# Editing an antibody Fv against a Citrobacter type III secretion chaperone

This site on a type III secretion system chaperone from Citrobacter posed a mixed chemical problem. Aromatic and aliphatic side chains on its strands and helices lay beside acidic loops and exposed backbone groups. A binder had to cover the greasy parts while supplying partners for any polar groups it shut away from water.

Target sequence: MKYINSINMLLSDLGKYIDCKDLTLNNNGSTFVFLSDMLFSFILSDEDENYQRELICIIHIAPLPKRNDEISRNLLIQLLQGNHAWSNTGGGILGFDDQTGFICLSLRLNPLQQTTEIFSAKIARLYQIASEYKSRLAVENSTAVTHY

Starting antibody Fv: VH: QVQLVQSGGEVKKPGASVKVSCKASGYDVSKSPVSWVRQAPGQGLEWMGWILSSLGLTNYEQKFQGRVTMTTDTSTGTAYMELRSLTSDDTAVYYCARLSYKRRGDNFIVGLDVWGQGTTVTVSS VL: DIQLTQSPDSLAVSLGERATINCKSSQSLAYLSPDNNLLAWYQQKPGQPPKLLIYWASNRASGVPDRFSGSGSGTDFTLTISSLQAEDVAVYYCQQLFLEPYTFGGGTKVDIK

The predicted pose of the binder on its target:
Amino acid sequence: MKYINSINMLLSDLGKYIDCKDLTLNNNGSTFVFLSDMLFSFILSDEDENYQRELICIIHIAPLPKRNDEISRNLLIQLLQGNHAWSNTGGGILGFDDQTGFICLSLRLNPLQQTTEIFSAKIARLYQIASEYKSRLAVENSTAVTHY
Amino acid sequence: QVQLVQSGGEVKKPGASVKVSCKASGYDVSKSPVSWVRQAPGQGLEWMGWILSSLGLTNYEQKFQGRVTMTTDTSTGTAYMELRSLTSDDTAVYYCARLSYKRRGDNFIVGLDVWGQGTTVTVSS
Amino acid sequence: DIQLTQSPDSLAVSLGERATINCKSSQSLAYLSPDNNLLAWYQQKPGQPPKLLIYWASNRASGVPDRFSGSGSGTDFTLTISSLQAEDVAVYYCQQLFLEPYTFGGGTKVDIK
């Protein structure tokens, strides 16, 4: 209960920053909002062995390019390099959503350790990092390379 | 009821700067992205960038990086775009526009739904 | 950057006839599903700012007459004016909102025959 209340306060305050009314978790422990050109999903984690829960923030960036296998392999290596020691993800994890075919950036947060200002700053930073990856993926999507 | 009203036209010499104001009424300008778009005489629309000041986010088109600064003054509800080191190629009408999107249900970006009337900036020797 | 190519550059249509404007994107504008295409259409009359007509490729903005319709998906989009009226003389622009910078098409000037 304290995790749900803390998350809903953080989400409600974020909503006030971007004029999004009633930004709170639904009955399934999730919600979403657009920030400019990308969807942010927010999910309450399952309880861990210490009865603690986290807020999972997920940004849906862009589809994985459907080019030849060698180009896709090089892109996937670059995404893994970004994950390596969290060097280019701002503490998040790059991943793939097979339902949408989209590359995503995910961050786990302790909602009890966030203020409105800290949380909002993390969301803004996460957007900036995701936007950089979106630009990289767009270059790979627009290159005229023909499969044969 | 939602309006964007811009400052008046300006004539500038090459090398000068211009700062265009965009006063919002009917909504809080800091809570929606404000885009800036320019249009040279007889030309199409050129996106310059946007600011979402509630989250401290800016994004500038590459050709304007280093020459443009977008800000807001929340106490007056006014957005600003400053373009420095002007050349004759910067002669244009400059528009501010609100980027709008639905955030519930079909939460996708909509487009530039409210535009200022435009500010003519003329750069001549 | 995503390039948007509009065709034709200009178009003359008799009053009451159909006008068709095309916009082609250098890459897909579909976001999360094939039905969610981040493309907008604007009308700009002389001496006026642009006015939003269509968003998400096919949805009319509030107050836009139903003779304006948008269609298409992925990379190919169309604005149709089913029965051109005198007040529809303008330049029409597409804009993608899939990827910053949010680029515009080059514009299509629509005139009466």

Residues are numbered sequentially along each chain, not by an antibody convention. All structures and binding effects here were computed rather than measured, and may be mistaken. Each mutant was made from the running best and compared with it.

## Heavy-chain R103Q and light-chain L99V

Heavy-chain R103Q with light-chain L99V sent computed binding far down. R103, in CDR-H3, had hydrogen-bonded to the backbone of target I18 and lain against C20 and V33. L99, in CDR-L3, had rested on target helix residues K134 and A138. Both replacements were shorter and may have fallen short of those partners, but the mutant could not be placed reliably, and neither edit was tested alone.

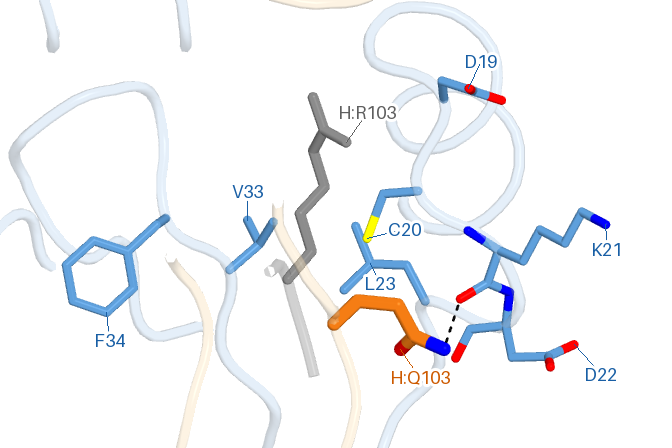
Heavy-chain R103Q near target D19 through L23, V33 and F34, with the old side chain gray, the new one orange and target residues blue. Dashes in these pictures mark polar contacts in a single prediction; only those that persist from model to model count as bonds in the text.

## Heavy-chain L99T and light-chain Q27N

Computed binding dropped steeply with heavy-chain L99T and light-chain Q27N. Heavy-chain L99, in CDR-H3, had only grazed target S36. Q27, in CDR-L1, had met target A138 and N141, hydrogen-bonding to the A138 backbone. Asparagine holds its amide one carbon closer in, while threonine adds a branch beside the backbone that might disturb the loop. With no dependable model of the complex, the cause stayed open.

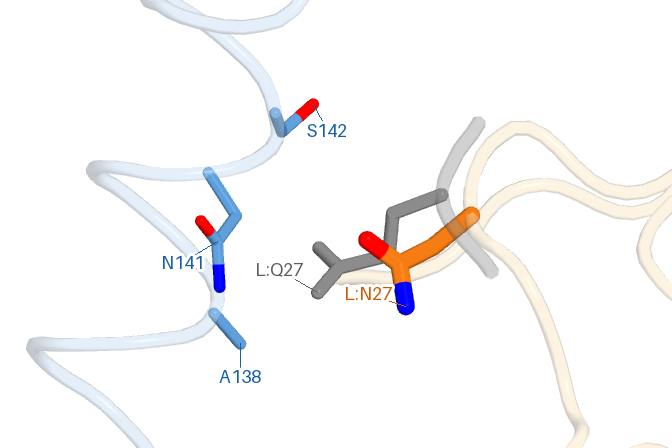
Light-chain Q27N beside target A138, N141 and S142.

## Heavy-chain I109H and light-chain Y31L

Pairing heavy-chain I109H with light-chain Y31L brought computed binding down sharply. I109 had sat at the fringe of target F34 and S36. Y31, in CDR-L1, had been much more involved, nestling among target F34, M38 and F102 and hydrogen-bonding to the backbone of L39 and H60. The mutant's placement was uncertain. Leucine has neither ring nor hydroxyl, which made Y31L the likelier cause, though the histidine may have contributed.

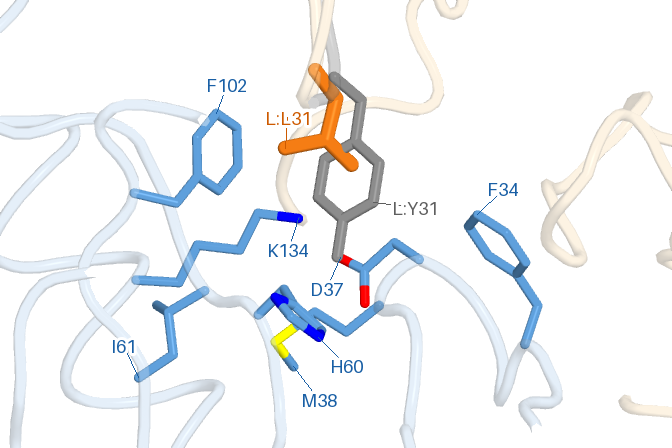
Light-chain Y31L, overlaid on the earlier design's pose, among target F34, M38, H60, F102 and their neighbors.

## Heavy-chain L57Y

Heavy-chain L57Y made computed binding go down by a wide margin. This CDR-H2 leucine had fitted against A124, Y127 and Q128 on one face of a target helix. No trustworthy arrangement emerged for the tyrosine. Its long, rigid ring may have been too bulky for the spot, or its hydroxyl may have lacked a partner.

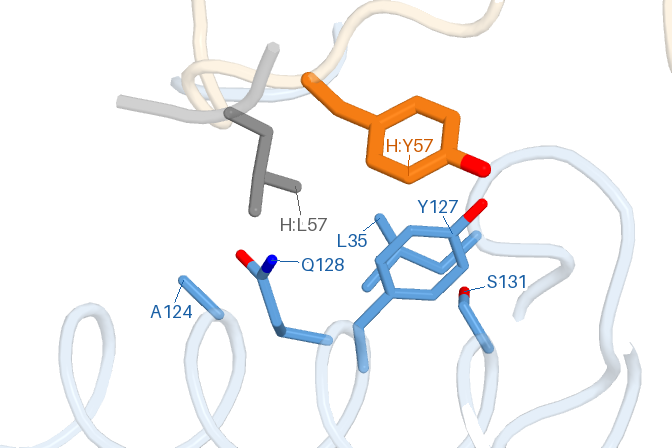
Heavy-chain L57Y near target L35, A124, Y127, Q128 and S131.

## Heavy-chain L55D

With heavy-chain L55D, computed binding fell a long way. L55, also in CDR-H2, had occupied a mostly hydrophobic patch formed by target Y17, I18, L35 and S120. The mutant could not be positioned with confidence. Aspartate probably gave up the nonpolar contact and added a charge that was costly to strip of water.

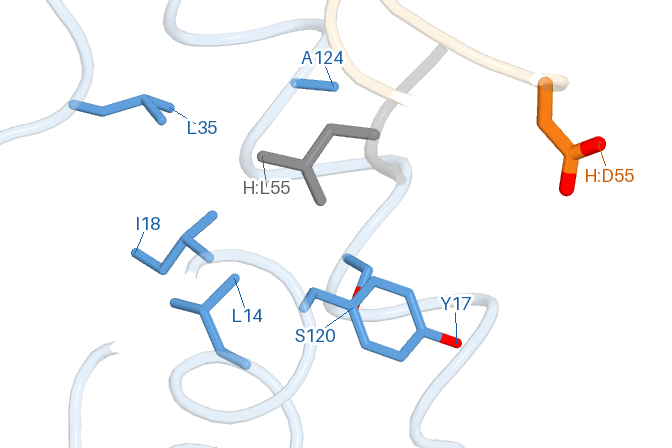
Heavy-chain L55D, superimposed on the earlier design's pose, with target L14, Y17, I18, L35, S120 and A124.

## Heavy-chain L57F

Heavy-chain L57F also took computed binding far down. Leucine's fit against target A124, Y127 and Q128 again gave way to an unreliable model. Because phenylalanine has no hydroxyl, that group could not explain both results at this position. The size or flat shape of an aromatic ring was the more plausible difficulty.

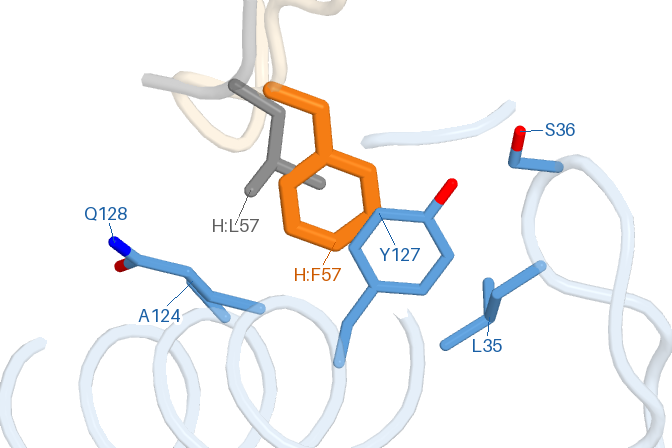
Heavy-chain L57F near target L35, S36, A124, Y127 and Q128.

## Heavy-chain S54D and light-chain Y102G

A large fall in computed binding followed heavy-chain S54D and light-chain Y102G. S54, in CDR-H2, had touched target Y17 and hydrogen-bonded to its backbone. Y102, in CDR-L3, had hydrogen-bonded to target S36 and leaned on D37. Aspartate cannot ordinarily donate a hydrogen bond as serine can, and glycine removed the tyrosine side chain altogether. Either change could have accounted for the poorly defined complex.

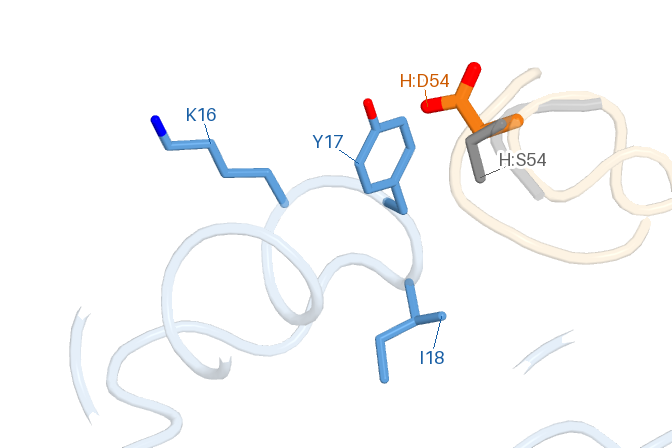
Heavy-chain S54D beside target K16, Y17 and I18.

## Heavy-chain R103I and light-chain Y31F

Computed binding went down heavily for heavy-chain R103I with light-chain Y31F. Isoleucine could not reproduce arginine's hydrogen bond to the backbone of target I18. Phenylalanine kept the ring but lacked the hydroxyl for bonding to the backbone of target L39 and H60. No reliable complex was found. Both Y31 replacements had removed that hydroxyl, hinting that it mattered, but each came with another edit.

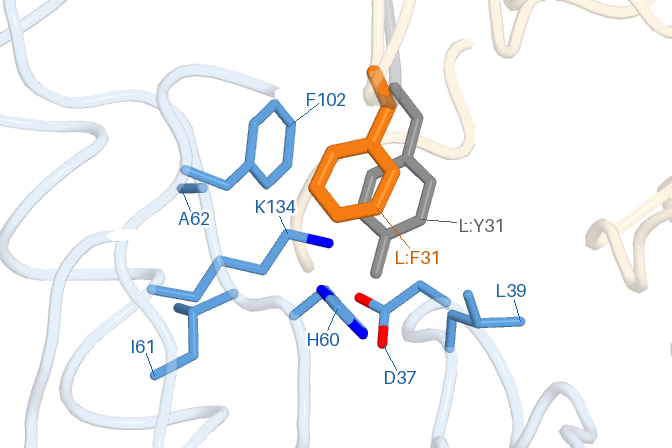
Light-chain Y31F, overlaid on the earlier design's pose, among target D37, L39, H60, F102 and their neighbors.

## Heavy-chain S54T and L55N

Heavy-chain S54T and L55N together pushed computed binding far down. Threonine retained a hydroxyl that might have reached the backbone of target Y17, though it added a methyl group. Asparagine put a polar amide where leucine had met target Y17, I18 and L35. The mutant's position was unresolved and S54T may have shared the blame, but the result agreed with L55D in suggesting that this patch needed a nonpolar partner.

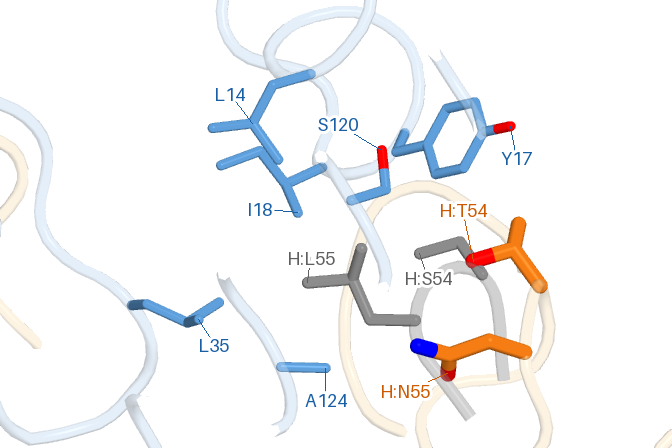
Heavy-chain L55N and S54T, superimposed on the earlier design's pose, near target L14, Y17, I18, L35, S120 and A124.

## Heavy-chain F108L and light-chain F98L

The combination of heavy-chain F108L and light-chain F98L lowered computed binding greatly. In CDR-H3, L108 still touched target F34, as the phenylalanine had. In CDR-L3, L98 kept the hydrogen bond from its own backbone to target K134, but its side chain now met P63 instead of K134.

Elsewhere, light-chain Q27 lost hold of target A138, and light-chain Y31 lost contact with M38. The light chain may have settled differently, although these modest changes did not fully explain so large a drop. The starting design remained the running best.

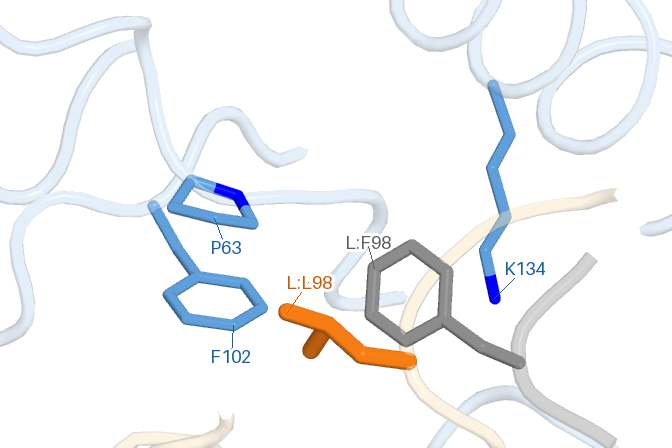
Light-chain F98L with target P63, F102 and K134.

## Heavy-chain L99Q and light-chain F98Y

Computed binding went up with heavy-chain L99Q and light-chain F98Y, and this mutant became the running best. Where leucine had only brushed target S36, glutamine hydrogen-bonded to it. Its reach and amide tip seemed suited to this polar loop residue, which the shorter threonine tried earlier might have missed. Y98 preserved both the side-chain contact and the backbone hydrogen bond with target K134.

Nearby, heavy-chain K102 gained a salt bridge with target D19, and heavy-chain Y101 reached L35. Heavy-chain W50 lost contact with S36, and light-chain Q27 lost its hydrogen bond to A138. The new polar contacts offered a plausible explanation, but neither edit could be credited separately.

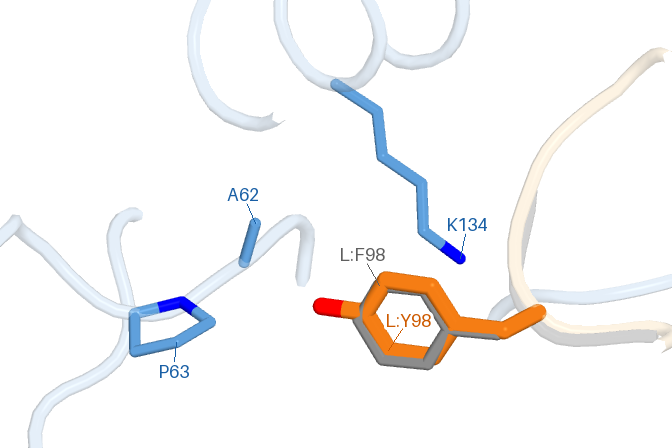
Light-chain F98Y with target A62, P63 and K134.

## Heavy-chain Y101N

Heavy-chain Y101N raised computed binding again and was carried forward in the running best. The CDR-H3 tyrosine had lain across target I18, F34, L35 and S36. Asparagine gave up that broad contact and hydrogen-bonded to the backbone of S36. Heavy-chain K102 lay less closely against D19 but kept its salt bridge. A small amide satisfying the loop backbone apparently suited this spot better than a large ring, perhaps also because it eased crowding.

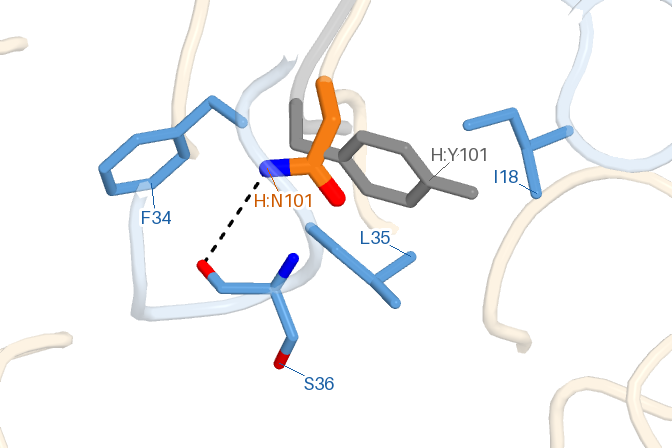
Heavy-chain Y101N near target I18, F34, L35 and S36.

## Light-chain Q27R

Light-chain Q27R left computed binding about level, so the running best kept its glutamine. By then Q27 only skimmed target A138 and S142. Arginine made closer contact with A138 but formed no hydrogen bond or salt bridge. This position at the rim seemed to accept a long polar side chain without rewarding the added charge.

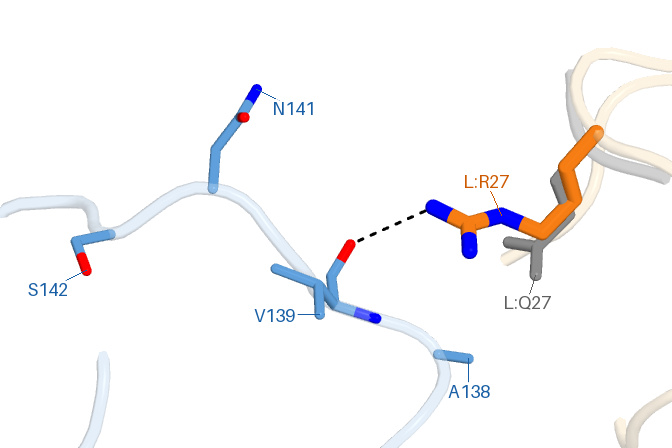
Light-chain Q27R beside target A138, V139, N141 and S142.

## Heavy-chain F108V

Computed binding held roughly steady with heavy-chain F108V, and the edit was not kept. Phenylalanine had covered target strand residues F32, V33 and F34, while valine reached only F32 and F34. Heavy-chain R103 gained a hydrogen bond to target T31 and contact with F32, and light-chain Q27 met S142. Those gains may have offset the smaller side chain. In this background, at least, position 108 did not need a ring.

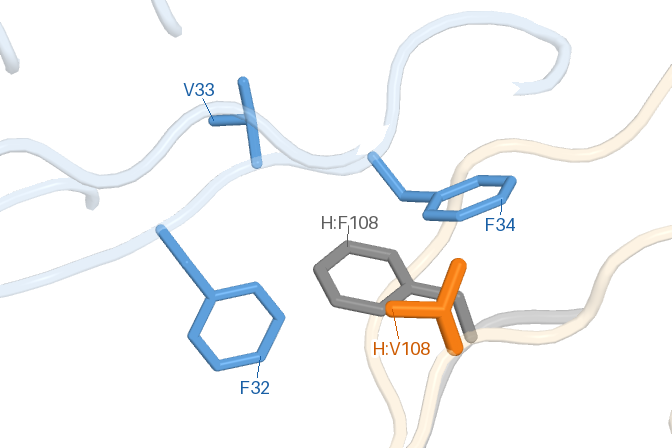
Heavy-chain F108V against target F32, V33 and F34.

## The resulting design

The best design overall carried heavy-chain L99Q and Y101N and light-chain F98Y. Its computed binding was far above that of the start, and its interface was predicted with confidence.

Final sequence: VH: QVQLVQSGGEVKKPGASVKVSCKASGYDVSKSPVSWVRQAPGQGLEWMGWILSSLGLTNYEQKFQGRVTMTTDTSTGTAYMELRSLTSDDTAVYYCARQSNKRRGDNFIVGLDVWGQGTTVTVSS VL: DIQLTQSPDSLAVSLGERATINCKSSQSLAYLSPDNNLLAWYQQKPGQPPKLLIYWASNRASGVPDRFSGSGSGTDFTLTISSLQAEDVAVYYCQQLYLEPYTFGGGTKVDIK

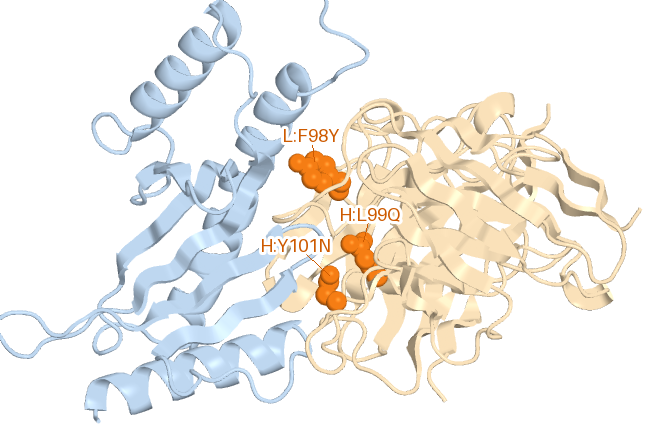
The whole final complex, with the target pale blue, the binder pale orange and side chains that differ from the start as orange spheres.

## What this target wanted from a binder

The predictions favored compact nonpolar side chains in CDR-H2, with heavy-chain L55 against target Y17, I18 and L35, and heavy-chain L57 against A124, Y127 and Q128. Around the target's loops they favored polar partners: amides at heavy-chain 99 and 101 for S36, light-chain Y102 for S36 and D37, and heavy-chain K102 for D19. Of the retained edits, only Y101N was tested alone.

The modelled interface also rested on light-chain Y31, which combined ring contacts with hydrogen bonds to the backbone of target L39 and H60. An aromatic residue at light-chain 98 lay against target K134, and either phenylalanine or valine at heavy-chain 108 served to cover F34.

The predictions argued most directly against a negative charge at heavy-chain 55 and aromatic rings at heavy-chain 57. On the weaker evidence of paired edits, they also discouraged an amide at heavy-chain 55 and replacing the hydrogen-bonding side chains of heavy-chain S54 and R103 or light-chain Y31 and Y102.